# Antibody substitutions against a Streptomyces helix-turn-helix regulator

The target is a helix-turn-helix transcriptional regulator from an unclassified Streptomyces, or possibly one domain of it: MPRTFSGPALRTARRSAGLTVPELAAAVGRSQWTIYRTEQGRVPVPVDLADALAEAVNVQLEALLYADPLAVVA

The starting binder is an antibody Fv: VH: QVQLQQSGPELVRPGVSVKISCKGSGYTFTSFLMHWVKQSHAKSLEWIGVFFDKNARTNYNQKFKGRATMTVDKSSSTAYMELARLTSEDSAIYYCARKETSDNYFTPKEYWGQGTSVTVSS VL: DIVLTQSPASLAVSLGQRATISCRASESLNEDGENVYNWFQQKPGQPPKLLISAPSGRISGVPARFIGSGSGTDFSLNIHPVEEDDTAMYFCQQIQQFPYTFGGGTKLEIK

Predicted structure:
């Protein structure tokens, strides 16, 4: 099954990177509403946006996905 | 009371660069995004890019990438945008626009400089 | 790039009537049931001034007679009743994705 993007993991990673929602939005070239809704888990996240988000918050993409039963949460 | 004061008009020849300043005053909190916008004499508006005060990160409109350079001198509270290799198509008014970056994105605040006229004579 | 097409290019309206300015986006600006766009006013000799930032609404200090509406790709700014002070250029803007883009502008005059 495809792994699902974790809005809560993104929020945690963003805050750890010291970024506000408007700052993350500008870093990935999207609206702050996109970031807000993404963190709430209310919208699908395309792969290219997911990659840009991971880069912007300086984590591996895997850290922003719901945990695989065999994976360690980053 | 937030104010952005831009440098004065520029009259330049083709092929040179211009560096526009945007000095901020009237507040003490530091986190912001500085946008730069071009307005040609046809009134059309074009976004040049954004500079992140927090970490000096930049994102440029691809149309201006490689010609425009945005910087900030924090000690003087002054943002700069330098545009290289000017042509007559670059004759325009250039604005700086400061966007507040607090987590409260439900009440956006945005402050604009008065604009800097650049005229590229042939 | 997301293209914004404004219409009309210019508009003359009598005091007290309704002015309607349209903006059409080349892609939907709907984000999870909310429409995300900006409207700017620019008076002669001044920088643009943000009037409306949807979905949040009118910016503080902007009169209630300025109303933004629309969905998907079609948005409008309604000004009712129109006052002398409303003579300006008006621009829509999308901030959904880089590069941020503006509509071509609409000149509103009071006749």
């Amino acid at each position: 099954m495809p792994r699902t993007f974790s809005g809560p993991a993104l929020r945690t990673a963003r805050r750890s990177a010291g970024l506000t929602v408007p700052e993350l939005a500008a870093a990935v070239g999207r609206s702050q509403w996109t970031i807000y809704r993404t963190e709430q888990g209310r919208v699908p996240v395309p792969v290219d946006l997911a990659d840009a988000l991971a880069e912007a918050v300086n984590v591996q993409l895997e850290a922003l996905l719901y945990a695989d039963p065999l994976a360690v949460v980053a | 009371q937030v104010q952005l004061q831009q440098s004065g008009p520029e009259l330049v020849r083709p092929g040179v660069s211009v560096k526009i300043s945007c000095k901020g005053s009237g507040y003490t909190f530091t986190s912001f995004l500085m946008h730069w916008v071009k307005q040609s004499h046809a009134k059309s508006l074009e976004w040049i890019g954004v500079f992140f005060d927090k970490n000096a990160r930049t994102n440029y409109n691809q149309k201006f990438k490689g010609r425009a350079t945005m910087t900030v001198d924090k000690s003087s509270s002054t943002a700069y945008m330098e545009l290289a290799r000017l042509t007559s198509e670059d004759s325009a008014i250039y604005y700086c626009a400061r966007k507040e970056t607090s987590d409260n994105y439900f009440t956006p605040k945005e402050y604009w400089g008065q604009g800097t006229s650049v005229t590229v004579s042939s | 790039d997301i293209v914004l097409t404004q219409s009309p290019a210019s508009l003359a309206v009598s005091l007290g009537q309704r002015a309607t300015i349209s903006c059409r986006a080349s892609e939907s600006l709907n984000e999870d049931g909310e429409n995300v766009y900006n409207w700017f006013q620019q008076k002669p000799g001044q920088p643009p001034k943000l009037l409306i930032s949807a979905p949040s609404g009118r910016i503080s200090g902007v009169p209630a007679r300025f109303i933004g509406s629309g969905s998907g790709t079609d948005f409008s700014l309604n000004i009712h009743p129109v006052e002398e002070d409303d003579t300006a250029m008006y621009f829509c803007q999308q901030i959904q994705q880089f590069p941020y883009t503006f509509g071509g502008g609409t000149k509103l005059e009071i006749k």

The site spans the target helix bearing Glu23, Ala26 and Ala27, a loop from Gly29 to Ser31, and the helix bearing Trp33, Tyr36 and Arg37. Antibody residues are marked HC (heavy chain) or LC (light chain), and unmarked residues are the target's. Numbering is sequential along each chain.

Every structure and binding outcome here is computed, not measured. Each round is compared with the parent, the best design so far.

## Round 1

Would dropping the variant with HC Phe106Pro and LC Phe98Thr mean missing a better binder?

No, predicted binding declines. In the parent, HC Phe106 in CDR-H3 rests against Trp33 and Tyr36. LC Phe98 in CDR-L3 covers Ala26 and Gly29 and forms a backbone hydrogen bond with Gly29. Both rings give way to smaller side chains, but the variant has no reliable pose to show which change matters.

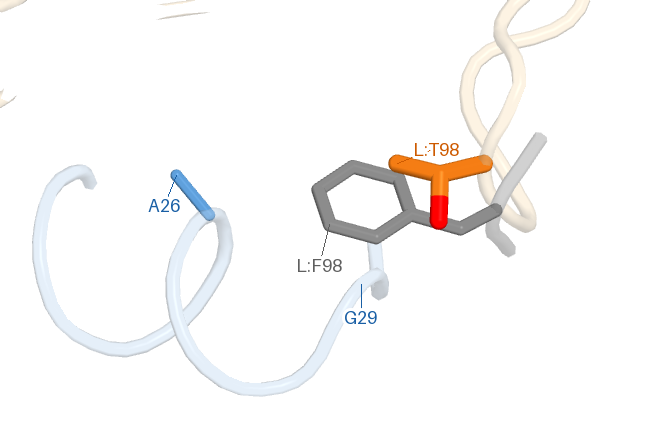
LC Phe98Thr beside Ala26 and Gly29, with the old side chain gray, the new one orange and target residues blue. In every panel, a dashed line is a polar contact in that particular model; a bond that most other predictions lack is treated as absent in the text.

## Round 2

Assume HC Thr101Lys, HC Ser102Tyr, HC Tyr105Met and LC Asp32Trp are introduced. Is binding predicted to drop?

Yes, it is. In the parent's CDR-H3, HC Thr101 touches Thr20 and Glu23, HC Ser102 grazes Thr20 and Pro22, and HC Tyr105 lies against Val21, Gln32 and Tyr36. LC Asp32 in CDR-L1 forms salt bridges with Arg37 and Arg42. The added bulk or lost charge could hurt, though the new contacts cannot be modelled with confidence.

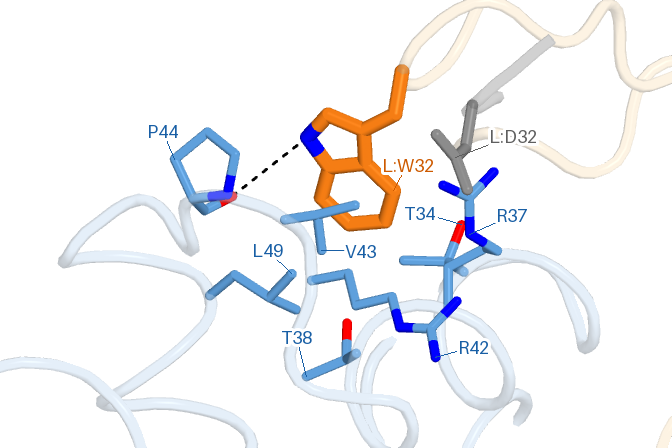
LC Asp32Trp near Arg37, Arg42 and Val43.

## Round 3

Would a variant with LC Gln96Lys and LC Phe98Leu bind more weakly than the parent, or more strongly?

Much more weakly, the prediction says. These CDR-L3 positions hydrogen-bond backbone to backbone with Ser31 and Gly29, respectively. Lysine and leucine could in principle keep such bonds, yet no convincing complex emerges, so the contacts leave the loss unexplained.

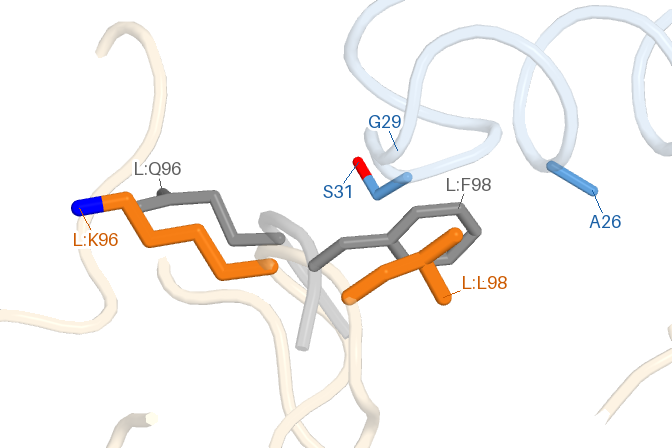
LC Phe98Leu and LC Gln96Lys with Ala26, Gly29 and Ser31.

## Round 4

What verdict would you give HC Phe52Tyr with LC Asp32Gly?

Very unfavourable, with expected binding far down. HC Phe52 in CDR-H2 lies on Glu23, Ala26 and Ala27, and tyrosine adds a hydroxyl beside this largely nonpolar patch. Glycine removes the side chain that pairs with Arg37 and Arg42 and loosens its loop. With the pose uncertain, either could be responsible.

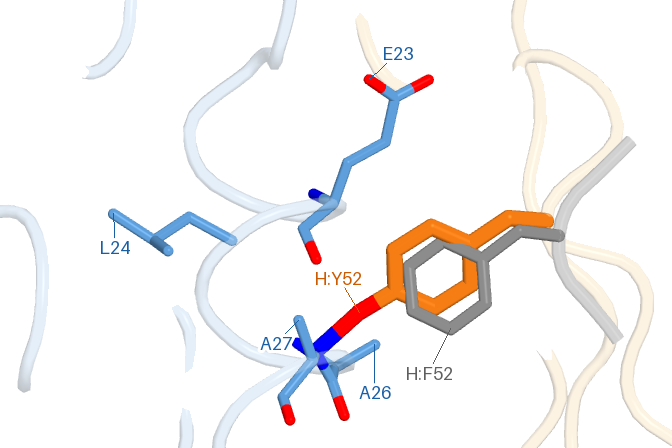
HC Phe52Tyr against Glu23, Ala26 and Ala27.

## Round 5

With LC Asp32Gln and LC Pro55Gly, does the antibody still hold the target as well?

No, its predicted hold is far weaker. Glutamine cannot make the parent's salt bridges with Arg37 and Arg42. Glycine removes the CDR-L2 proline ring that sits against Trp33. Both changes give up something, but no dependable pose shows what the loss comes from.

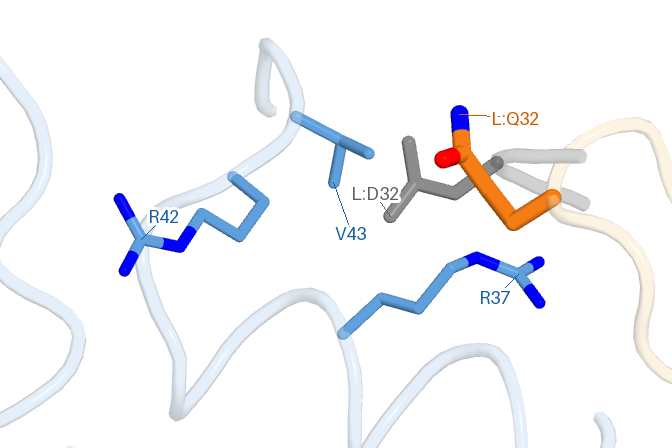
LC Asp32Gln beside Arg37, Arg42 and Val43.

## Round 6

Are HC Lys99His, HC Asp103Leu, LC Phe98Leu and LC Tyr100Ile together beneficial, detrimental or neutral?

Strongly detrimental, as modelled. HC Asp103 in CDR-H3 pairs with Arg14, touches Thr20 and hydrogen-bonds to the Val21 backbone, and a leucine side chain offers neither charge nor hydrogen bonds. The ring over Ala26 and Gly29 also goes. HC Lys99 and LC Tyr100 only brush the target. The variant cannot be placed confidently, and the blame stays shared.

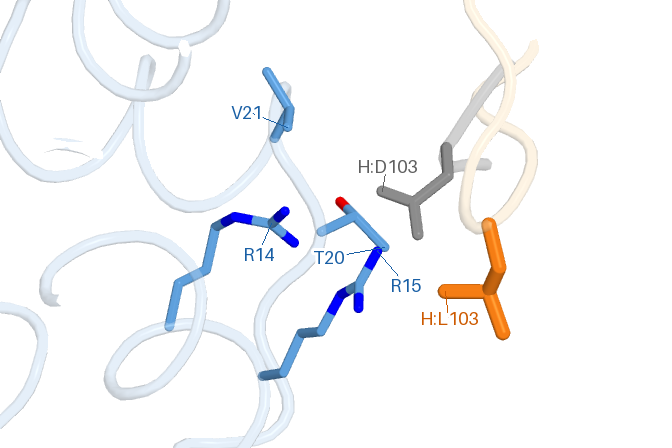
HC Asp103Leu near Arg14, Arg15, Thr20 and Val21.

## Round 7

Suppose HC Ser31Pro, HC Arg57His, LC Asp32Ser and LC Phe98Leu are left off the panel as a set. Is a better binder missed?

No, computed binding falls steeply. In the parent, HC Ser31 in CDR-H1 hydrogen-bonds to Glu23, and HC Arg57 in CDR-H2 leans on Ala27. Proline has no hydroxyl for that bond, while the LC changes again remove the acid and the ring. No trustworthy pose results. LC Leu98 recurs in large losses, but never alone.

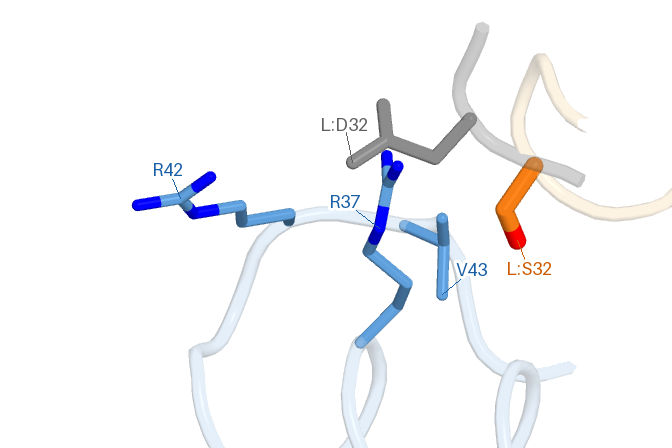
LC Asp32Ser with Arg37, Arg42 and Val43.

## Round 8

If HC Tyr105Phe and LC Phe98Asn go in, is binding expected to drop?

Yes, it is predicted to drop. Phenylalanine keeps the ring that meets Val21, Gln32 and Tyr36, losing only the hydroxyl. Asparagine puts a short polar group where a ring covers Ala26 and Gly29. That is the larger chemical change, but the pair is not separated and its binding mode is unresolved.

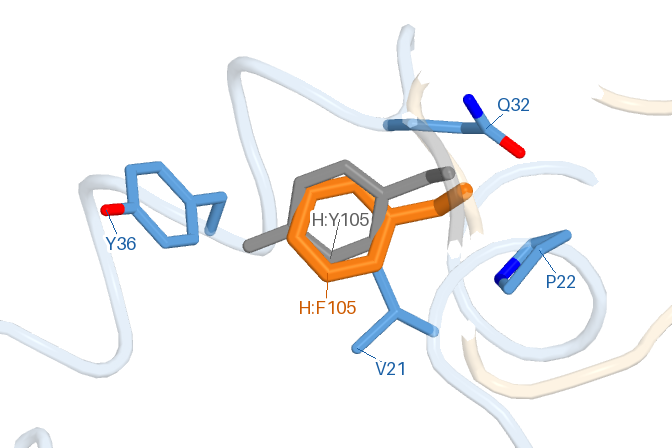
HC Tyr105Phe among Val21, Pro22, Gln32 and Tyr36.

## Round 9

Would HC Phe52Val, HC Thr101Gln, LC Ile95Ser and LC Gln96Trp make binding weaker or stronger?

Far weaker, according to the prediction. Valine offers less surface to Glu23, Ala26 and Ala27, and glutamine lengthens the residue beside Thr20. The LC substitutions reshape the CDR-L3 stretch whose backbone bonds to Ser31. Lacking a credible pose, the variant cannot tell these effects apart.

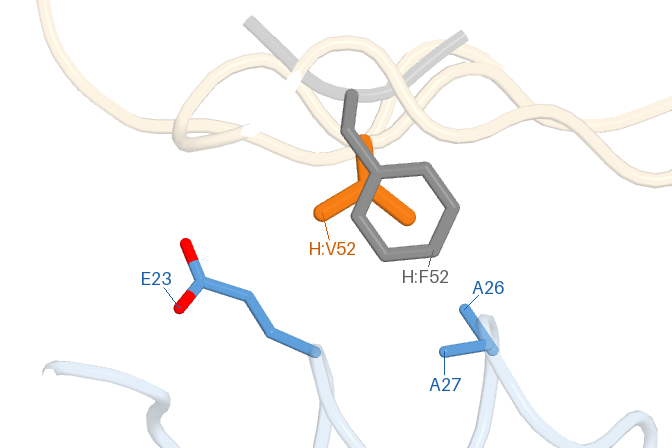
HC Phe52Val facing Glu23, Ala26 and Ala27.

## Round 10

What is the verdict on HC Phe52Ile with LC Pro55Ala?

Favourable: predicted binding goes up, and both substitutions enter the parent. HC Ile52 keeps the packing on Glu23, Ala26 and Ala27, so this patch does not seem to need a ring. LC Ala55 only skims Gln32 and Trp33.

Nearby, HC Leu33 gains packing on Glu23, HC Thr101 hydrogen-bonds to it, and LC Glu34 meets Trp33. HC Asp103 loses its packing on Thr20, HC Tyr105 its packing on Gln32, and LC Glu31 its bond to the Thr34 backbone. The smaller side chains may let the interface settle differently, though neither earns the credit alone.

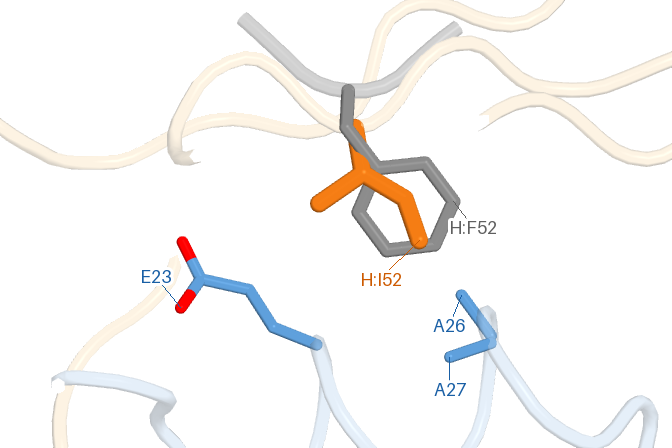
HC Phe52Ile against Glu23, Ala26 and Ala27.

## Round 11

Does a variant with HC Asn59Leu, HC Tyr105Ile, LC Glu34Ala and LC Ala55Leu hold on as well as the parent?

No, it is predicted to hold less well. Packing actually spreads: HC Ile105 adds Pro22 and Gln32 to its neighbours, LC Leu55 reaches Trp33, and LC Ala34 stays against Trp33. However, HC Leu59 in CDR-H2 merely touches Ala27, where asparagine hydrogen-bonds to the Ala26 and Ala27 backbone. HC Lys54 also loses its salt bridge with Glu23. The lost polar contacts may outweigh the new packing.

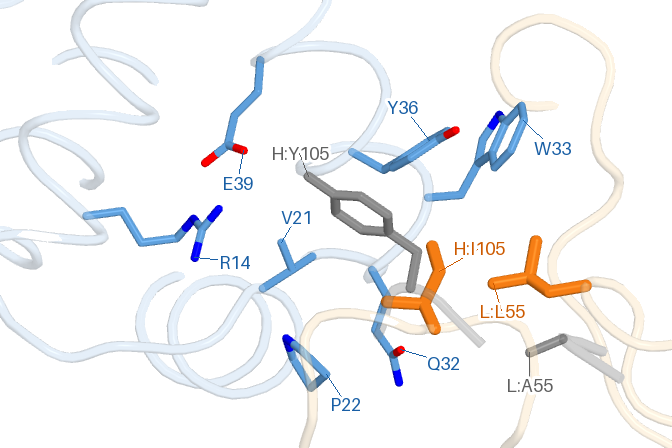
HC Tyr105Ile and LC Ala55Leu with Val21, Pro22, Gln32, Trp33 and Tyr36.

## Round 12

Which label fits HC Phe32Asp with HC Leu33Gln: beneficial, detrimental or neutral?

Detrimental, by a large predicted margin. In CDR-H1, HC Phe32 just brushes Glu23, while HC Leu33 sits on Glu23 and Ala26. Aspartate brings negative charge near a glutamate, and glutamine makes a hydrophobic contact polar. Both are plausible costs, but there is no firm pose to check them against.

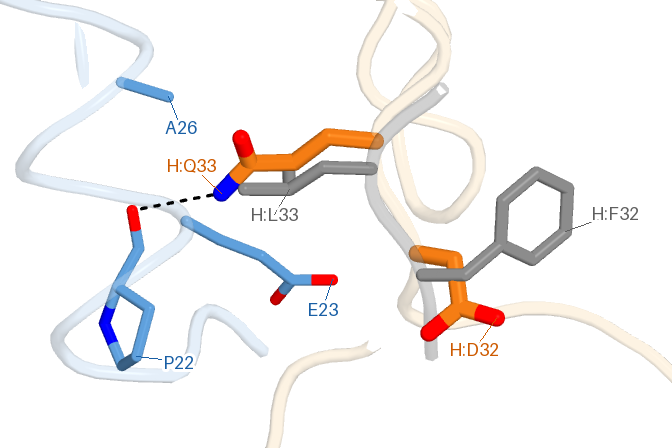
HC Leu33Gln and HC Phe32Asp near Pro22, Glu23 and Ala26.

## Round 13

Would dropping the variant with HC Phe106Pro and LC Phe98Gln mean missing a better binder?

Yes, keep it: it is predicted to bind better and becomes the parent. LC Gln98 retains the packing and backbone bond at Gly29 and adds a hydrogen bond to the Ala26 backbone. HC Pro106 gives up Trp33 and makes no lasting contact, while HC Asp103 regains Thr20.

Glutamine may have a reach that threonine and asparagine lack, and a polar tip that leucine lacks. Round 1 uses the same proline but a different parent, so the comparison does not isolate glutamine.

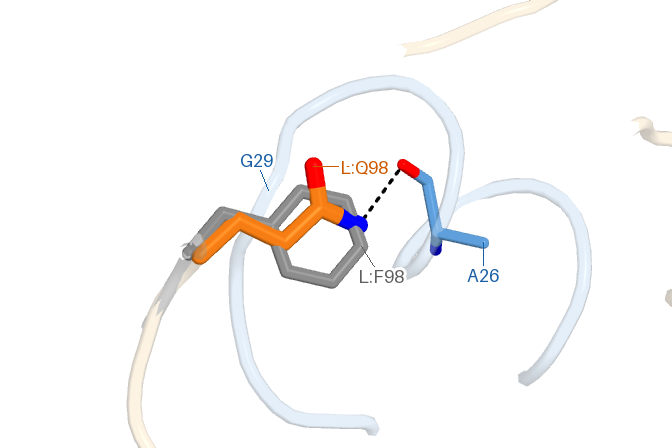
LC Phe98Gln beside Ala26 and Gly29.

## Round 14

Assume HC Phe32Gln, HC Leu33Val, HC Asn59Phe and LC Asp32Asn are introduced. Is binding predicted to drop?

Yes, and sharply. The CDR-H1 changes trim the nonpolar surface near Glu23 and Ala26. Phenylalanine cannot copy the hydrogen bonds from HC Asn59 to the Ala26 and Ala27 backbone, and asparagine cannot form a salt bridge with Arg37. The variant's placement is too uncertain to single out a cause.

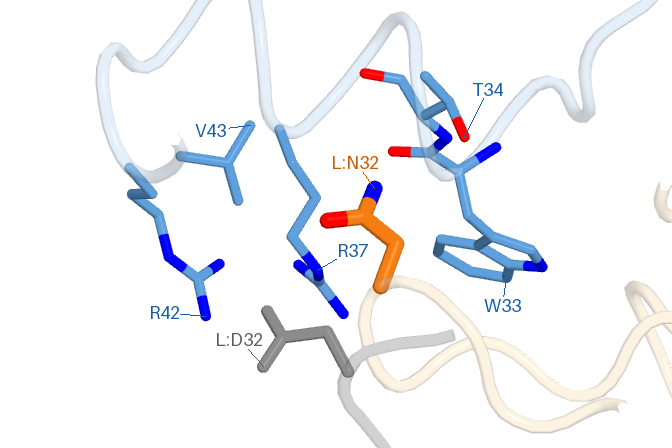
LC Asp32Asn, with the variant laid onto the parent's pose, near Trp33, Arg37, Arg42 and Val43.

## Round 15

Would HC Asp103Pro, HC Pro108Leu, LC Asp32Leu and LC Glu34Ile give weaker or stronger binding?

Stronger, in the prediction, and all are carried forward. HC Pro103 gives up salt bridges with Arg14 and Arg15, but its backbone hydrogen-bonds to Arg14 and Val21. HC Leu108 reaches Trp33, where proline has no steady contact. LC Leu32 and LC Ile34 trade salt bridges with Arg37 for packing on it, and also lie against Val43 and Trp33, respectively.

Elsewhere, HC Asn104 bonds to Arg14, HC Val50 meets Ala26 and HC Tyr105 meets Tyr36. HC Lys54 leaves Leu19, and LC Gln96 loses its backbone bond with Ser31. These acids therefore seem replaceable when other contacts compensate, though no single substitution can claim the gain.

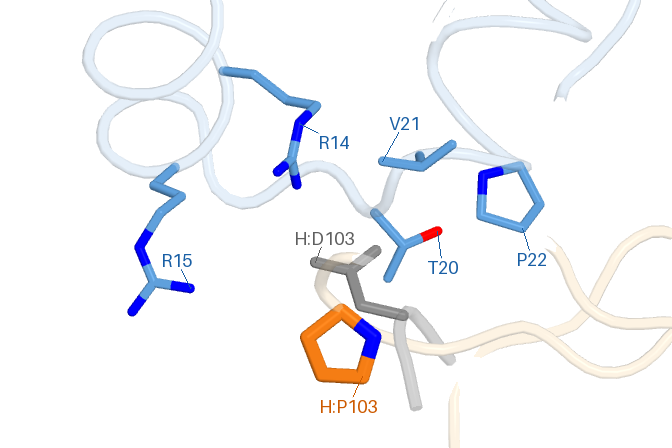
HC Asp103Pro beside Arg14, Arg15, Thr20, Val21 and Pro22.

## The resulting design

The best design combines rounds 10, 13 and 15. It has a confidently modelled interface and far better predicted binding than the start.

Its sequence is: VH: QVQLQQSGPELVRPGVSVKISCKGSGYTFTSFLMHWVKQSHAKSLEWIGVFIDKNARTNYNQKFKGRATMTVDKSSSTAYMELARLTSEDSAIYYCARKETSPNYPTLKEYWGQGTSVTVSS VL: DIVLTQSPASLAVSLGQRATISCRASESLNELGINVYNWFQQKPGQPPKLLISAASGRISGVPARFIGSGSGTDFSLNIHPVEEDDTAMYFCQQIQQQPYTFGGGTKLEIK

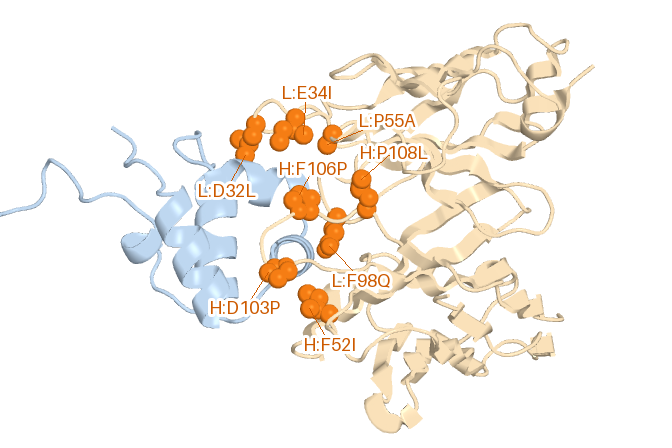
The whole final complex, with the target pale blue, the binder pale orange and side chains that differ from the start as orange spheres.

## What does this target want from a binder?

On the face formed by Glu23, Ala26 and Ala27, the predictions favor medium-sized aliphatic side chains at HC Leu33 and HC Ile52. Polar partners surround them: HC Ser31 and HC Lys54 for Glu23, and HC Asn59 and LC Gln98 for the target's backbone. CDR-L3 also bonds to the backbone from Gly29 to Ser31.

Around Trp33, Arg37 and Val43, they favor hydrophobic packing from HC Leu108, LC Leu32 and LC Ile34, with a small alanine at LC 55. HC Tyr105 meets Tyr36, and in the final complex HC Pro106 also packs on Gln32, Trp33 and Tyr36. Near Arg14, hydrogen bonds from the HC Pro103 backbone and HC Asn104 serve in place of an acid.

The predictions disfavor combinations that make HC 32 and HC 33 polar or put a hydrophobic residue at HC 59. The same goes for those with leucine or a short polar residue at LC 98, or with glycine, tryptophan or a neutral polar residue at LC 32. Every substitution is tried in company, so these preferences remain inferences.